User: The target is a FabA/FabZ beta-hydroxyacyl-(acyl-carrier-protein) dehydratase from Cytophagales: MLKDKLYTLNTLEKTEEGAYKALVLLDSSSPIFNGHFPGQPVLPGVCLLEMVKEILGQIRKKPCRLMSAAHMKFLKVVDPRAEPALLFEISLVESEAELKIVASSYLGDGSVNFKLKANFAC

The starting nanobody, numbered sequentially, is: EVQLVESGGGLVQAGDSLRLSCTASGRALGRLAMAWFRQAPGKEREFVSVIRLSDGRTDYADSVRGRFSISADSAKNTVYLQMNSLKPEDTAVYYCAVQALEYDEDRGRIVLRNHWGQGTQVTVSS

Structure prediction before any mutation:
Amino acid sequence: MLKDKLYTLNTLEKTEEGAYKALVLLDSSSPIFNGHFPGQPVLPGVCLLEMVKEILGQIRKKPCRLMSAAHMKFLKVVDPRAEPALLFEISLVESEAELKIVASSYLGDGSVNFKLKANFAC
Amino acid sequence: EVQLVESGGGLVQAGDSLRLSCTASGRALGRLAMAWFRQAPGKEREFVSVIRLSDGRTDYADSVRGRFSISADSAKNTVYLQMNSLKPEDTAVYYCAVQALEYDEDRGRIVLRNHWGQGTQVTVSS
Repeated sequence: MLKDKLYTLNTLEKTEEGAYKALVLLDSSSPIFNGHFPGQPVLPGVCLLEMVKEILGQIRKKPCRLMSAAHMKFLKVVDPRAEPALLFEISLVESEAELKIVASSYLGDGSVNFKLKANFAC
Repeated sequence: EVQLVESGGGLVQAGDSLRLSCTASGRALGRLAMAWFRQAPGKEREFVSVIRLSDGRTDYADSVRGRFSISADSAKNTVYLQMNSLKPEDTAVYYCAVQALEYDEDRGRIVLRNHWGQGTQVTVSS
């Protein structure tokens, strides 16, 4: 569980059916950054995936599990001191027992740092 | 149109203190964090300190930890950098930055934006 240890979920907003925005505030002092890397903190890509999973859990009001990932792209290295906030946009479609999701996260310089297309079970 | 104005730079001697200020103006849905960066001659811009405006959490580069202190006055939309025990290696142009949540009329949606000031010179002589 990374929520309230690596990041704070500042807002979570449904923008239309199956579409959500989440504003995430990174904690650059988190011990996770000591291992990634001394003097130059970098948000690990695995943490971005975990954030999406935890946000989906808030949306569904229960824990989610990654079932498969069609695409997972780490497009830009994130220094949490230079980019203390991330804006996630998440689209989801419920199909039988799974959620098909498309997610992107955005930095304040206008770039996309992470893209995900995946199925979760919640 | 968020604008940042830095002030408080100058020429001081090693061991002296100096206080920088940065005032934000213009409209935003919310200012999320304010930070200081610096750029010494011939070097890349480097992180100095950040304050998260929602809860006041701070962080510092290792080279300044224990000597510099960041604080904010939300009523004045101003962030300060108190710089104590200054060294010649602290000589740089200091830039204020803000990360804000804004409405982008061209895109018709809310976006995250970084804004930078023009900088203020700090020179520390030995």

All structures and effects here are computed predictions, untested by experiment.

How does A33D affect binding strength? Ala33 in CDR1 rests against the target's Pro84.

Model: Predicted binding strength drops sharply, and no reliable pose emerges. A small methyl group suits proline's nonpolar ring, whereas aspartate probably buries a charge with no partner.

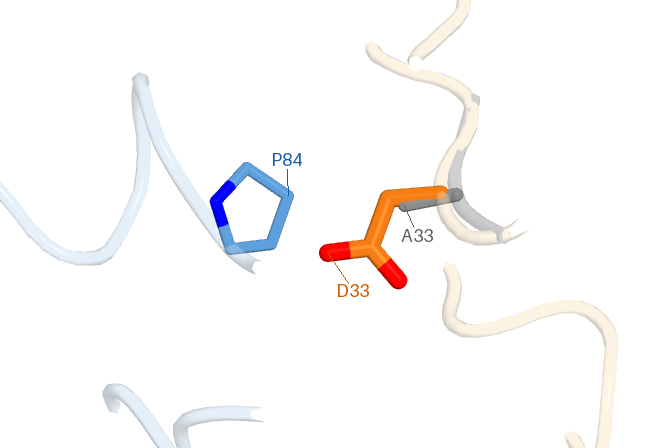
A33D beside the target's Pro84, with the old side chain gray, the new one orange and target residues blue. In every panel, a dashed line is a polar contact in that particular model; a bond that most other predictions lack is treated as absent in the text.

User: Asn114 in CDR3 hydrogen-bonds to the target's Glu83 and lies against Gly108, bonding backbone to backbone. With N114E, does the binder hold on any differently?

Model: Yes, it is predicted to lose much of its hold, and its placement becomes uncertain. Glutamate likely replaces a hydrogen-bond donor with a charge that Glu83 repels.

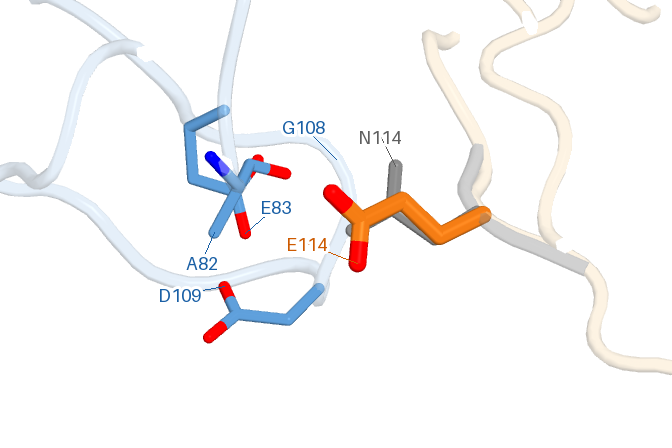
N114E with the target's Glu83 and Gly108.

User: In CDR3, Gln99 sits on the target's Pro84 and Ala85, hydrogen-bonding to Glu83 and the Ala85 backbone, while Arg109 forms a salt bridge with Glu89. Does Q99R/R109T help, hurt or do neither?

Model: It hurts badly in the prediction, leaving no dependable pose. Arginine may crowd Gln99's spot, and threonine cannot form a salt bridge, but this candidate cannot separate the two effects.

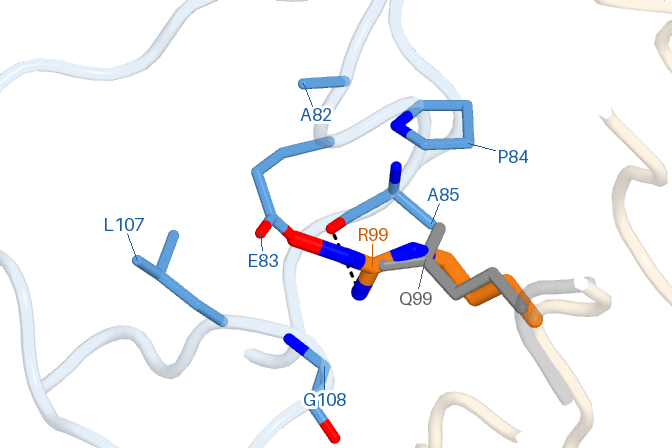
Q99R with the target's Glu83, Pro84 and Ala85.

User: Arg57 in CDR2 makes a salt bridge with the target's Asp27. Does R57Y lose affinity?

Model: Yes, predicted affinity falls steeply, and the binder cannot be placed with confidence. Tyrosine has no positive charge to offer Asp27, which suggests that this pairing matters.

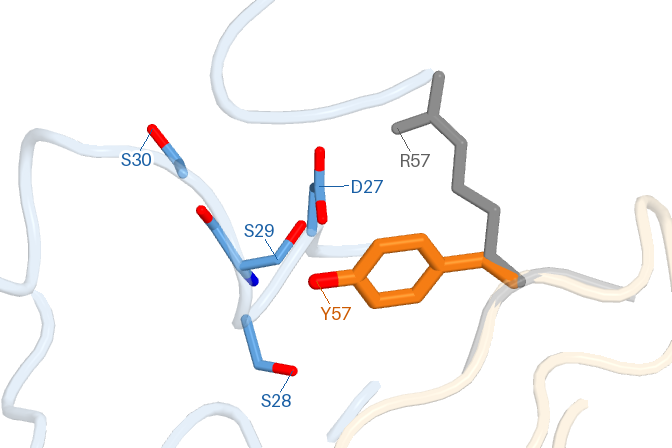
R57Y with the target's Asp27, Ser28 and Ser29.

User: Is Q99M beneficial, detrimental or neutral? It replaces the glutamine bonded to the target's Glu83 and Ala85.

Model: Strongly detrimental, as modelled, with no trustworthy pose. Methionine is similar in size but lacks the amide, so filling the space is apparently insufficient without the hydrogen bonds.

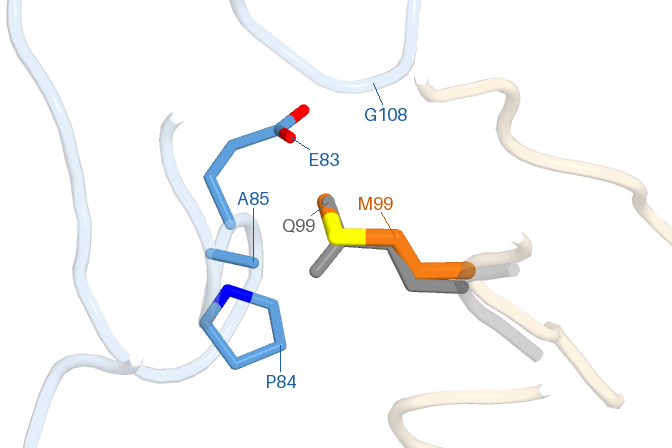
Q99M with the target's Glu83, Pro84 and Ala85.

User: Would R109K, at the salt bridge to the target's Glu89, bind better or worse than the starting design?

Model: Better, by prediction, so it becomes the current lead. Lys109 keeps the bridge to Glu89. Its slimmer tip may fit more easily, though the contacts do not explain the gain.

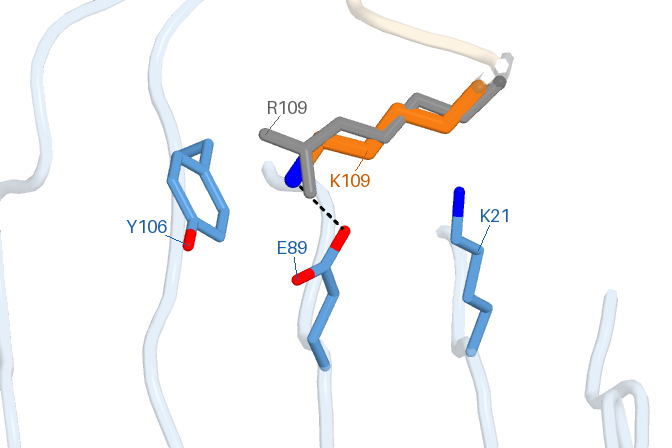
R109K with the target's Lys21, Glu89 and Tyr106.

User: What does N114L do to binding strength? Asn114 is the residue bonded to the target's Glu83 and Gly108.

Model: Computed binding strength decreases greatly, and no clear pose forms. Leucine is uncharged, so repulsion cannot explain both replacements here. Neither leucine nor glutamate can donate asparagine's side-chain hydrogen bond to Glu83, the likelier common cause.

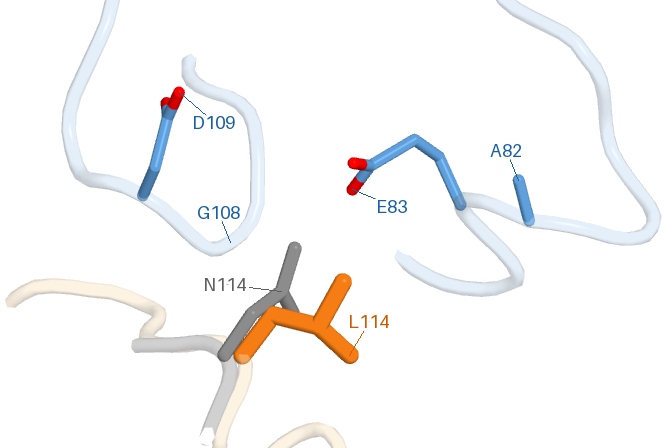
N114L with the target's Glu83 and Gly108.

User: Glu102 in CDR3 has no lasting contact with the target. Does E102D alter the binder's hold?

Model: Not really; the predicted hold is about the same, and the current lead stays. Asp102 also makes no consistent contact, so shortening the side chain while keeping its charge probably matters little.

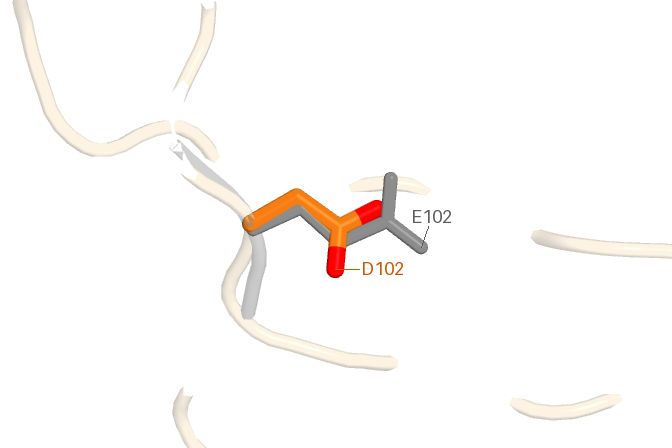
E102D, with no target residue close enough to show.

User: Val111 in CDR3 only grazes the target's Leu87. How would you rate V111Y?

Model: It hurts considerably in the model, which finds no convincing pose. So light a contact explains little, but the bulky ring may collide with the target or distort CDR3.

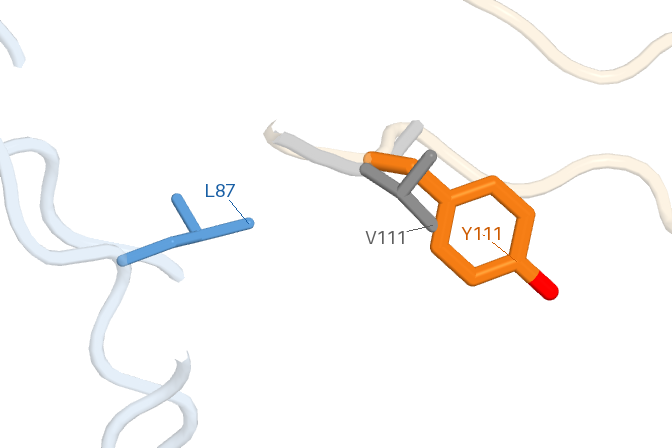
V111Y beside the target's Leu87.

User: Gly30 in CDR1 makes no regular contact with the target. Does G30S cost affinity?

Model: No, it gains predicted affinity and becomes the current lead, retaining Lys109. Ser30 has no persistent contact either, so any benefit is presumably indirect, perhaps a steadier CDR1 once flexible glycine is gone.

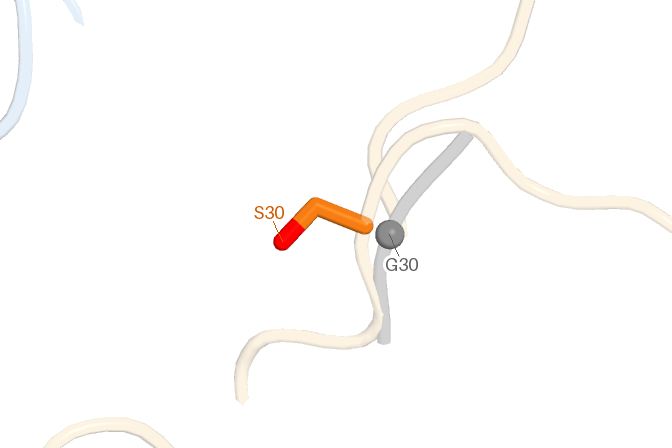
G30S, with no target residue near enough to draw.

User: Val50 in CDR2 brushes the target's Arg81, and Ile110 in CDR3 hydrogen-bonds through its backbone to Lys21. Which label fits V50A/I110A: beneficial, detrimental or neutral?

Model: Beneficial, according to the prediction, and both changes join the current lead. Ala110 keeps the backbone bond, while Ala50 has no stable contact. The target's Arg81 gains a salt bridge from the binder's Asp59 and a hydrogen bond from its Tyr60 backbone, and the binder's Leu32 packs against Leu25. The binder's Leu101 and Leu112 lose their packing with the target's Leu23 and Gly108, respectively. Smaller side chains may let the surfaces settle together differently, but neither change can be credited alone.

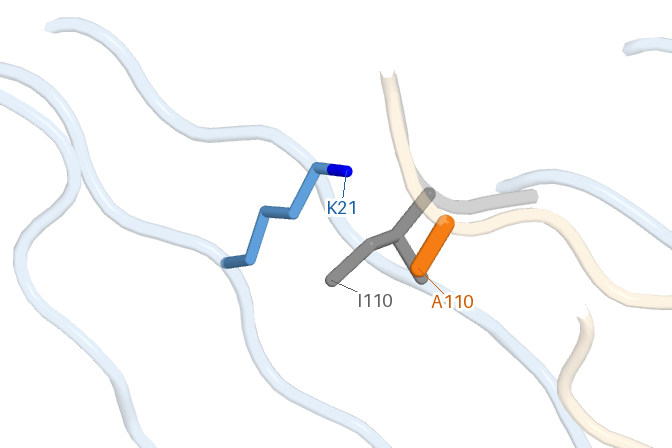
I110A beside the target's Lys21.

User: Lys109 pairs with the target's Glu89. Would K109T bind better or worse than the current lead?

Model: Neither; predicted binding is about the same, so Lys109 stays. Thr109 hydrogen-bonds to the target's Lys21, and the binder's Arg107 takes over the bridge to Glu89, which probably compensates. This hints that Q99R drove the earlier Q99R/R109T loss, although the background differed.

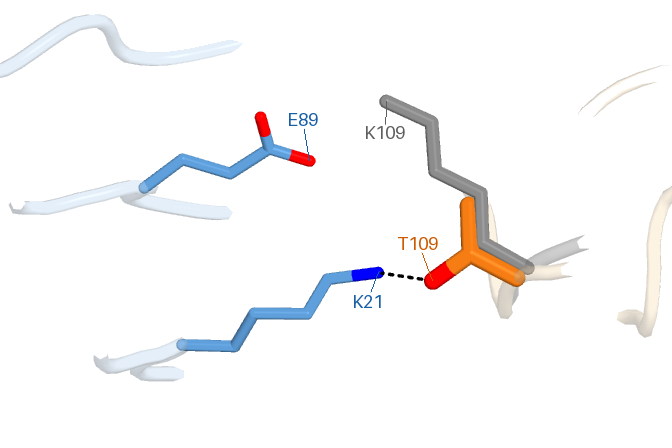
K109T with the target's Lys21 and Glu89.

User: Leu32 in CDR1 nestles against the target's Leu23 and Leu25. What is the impact of L32R?

Model: Modelled binding strength falls a long way, with no credible pose. These leucines form a greasy patch, where a long, charged arginine would probably be costly to bury.

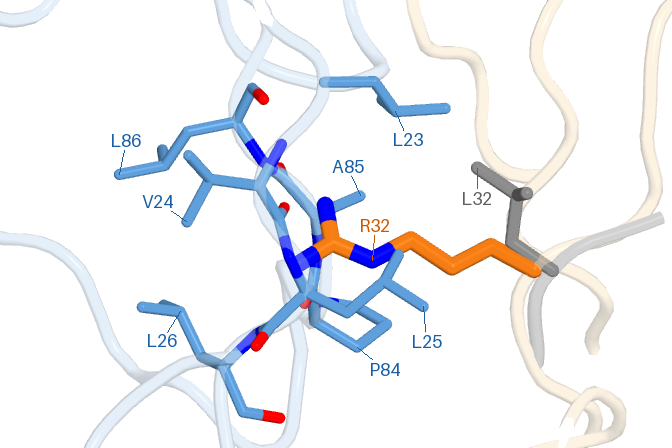
L32R with the target's Leu23, Leu25, Pro84 and Leu86.

User: Asp59 in CDR2 lies against the target's Ser28 and Ser29, hydrogen-bonds to Ser28 and pairs with Arg81. Leu112 in CDR3 covers the target's Ala85, Leu86, Leu87 and Leu107. Does D59R/L112S hold on any differently?

Model: Yes, its predicted hold is far weaker, and the pose is unresolved. Arg59 would face a like charge in Arg81, and Ser112 would give up hydrophobic packing. Either or both could be responsible.

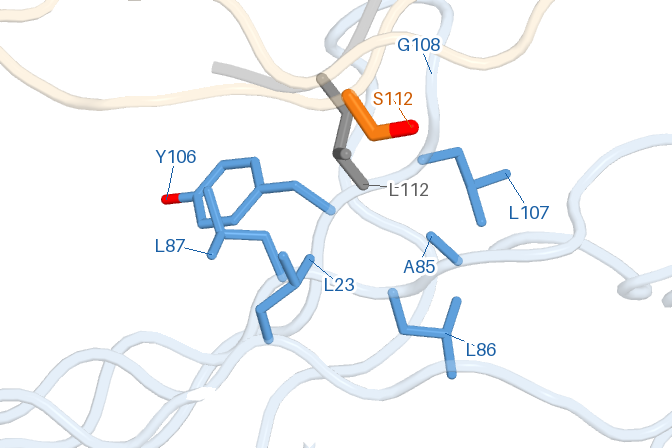
L112S with the target's Ala85, Leu86, Leu87 and Leu107.

User: Ser30 has no steady contact, and Ala110's backbone bonds to the target's Lys21. Does restoring the original residues with S30G/A110I help, hurt or do neither?

Model: It is predicted to hurt greatly, and the binder shifts position. Neither Gly30 nor Ile110 keeps a consistent contact, so the bond to Lys21 is gone. This fits the earlier gains, without showing which reversal matters more.

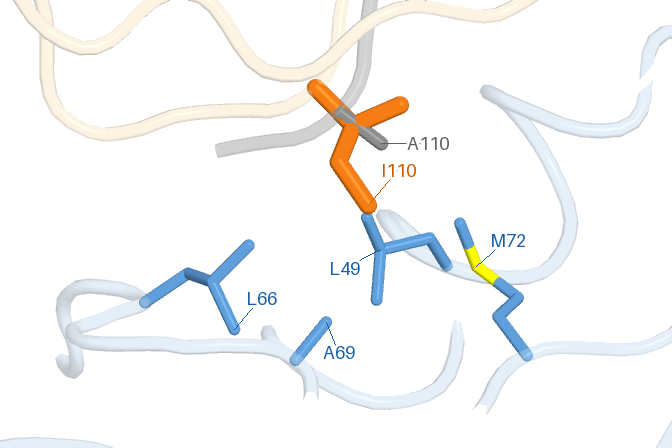
A110I, with the earlier binder overlaid on this candidate's pose, near the target's Leu49, Leu66, Ala69 and Met72.

User: Does A110I/R113Y lose affinity? Ala110 bonds to the target's Lys21, and Arg113 in CDR3 just skims Gly108.

Model: Yes, much of the predicted affinity is lost, and the current lead stands. Ile110 only grazes Lys21 and Leu87, without the backbone bond, while Tyr113 still skims Gly108. Both candidates restoring isoleucine lose that bond, suggesting alanine fits better here. However, each carries another change, and Ile110 did make the bond in the starting design.

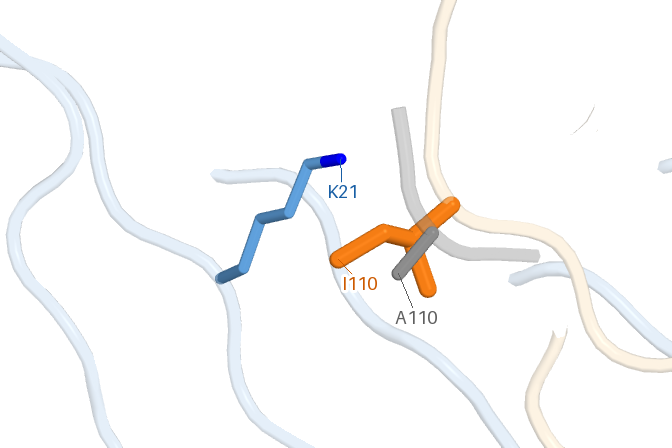
A110I next to the target's Lys21.

User: Which design is best overall, and what does this target want from a binder?

Model: The best carries G30S/V50A/R109K/I110A and is predicted to bind far better than the start, with a confidently modelled interface: EVQLVESGGGLVQAGDSLRLSCTASGRALSRLAMAWFRQAPGKEREFVSAIRLSDGRTDYADSVRGRFSISADSAKNTVYLQMNSLKPEDTAVYYCAVQALEYDEDRGKAVLRNHWGQGTQVTVSS

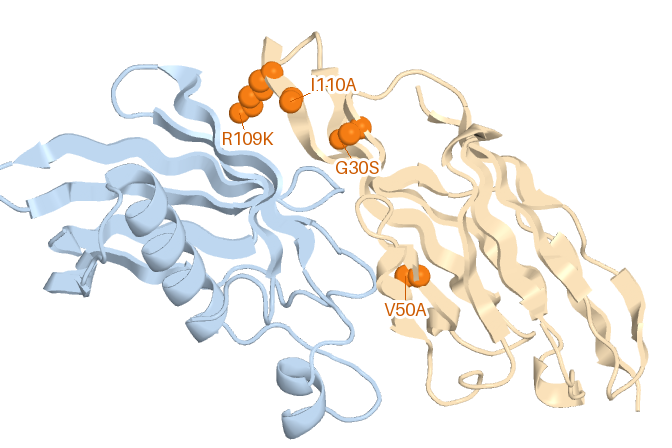
The whole final complex, with the target pale blue, the binder pale orange and side chains that differ from the start as orange spheres.

The predictions favor nonpolar side chains over the target's hydrophobic surface: Leu32 on Leu23 and Leu25, small Ala33 on Pro84 and, less certainly, Leu112 on Ala85, Leu86, Leu87 and Leu107. They favor the binder's amides, Gln99 and Asn114, for hydrogen bonding to Glu83.

Complementary charges complete the interface: the binder's Arg57 with Asp27, probably Asp59 with Arg81, and Lys109 with Glu89, although Arg107 can stand in when 109 is threonine. Serine is favored at binder position 30, as are alanines at 50 and 110 together, with the backbone of 110 bonded to the target's Lys21.

The predictions argue against putting charge at binder positions 32 or 33, replacing the amides at 99 or 114, removing the positive charge at 57, or placing a bulky ring at 111.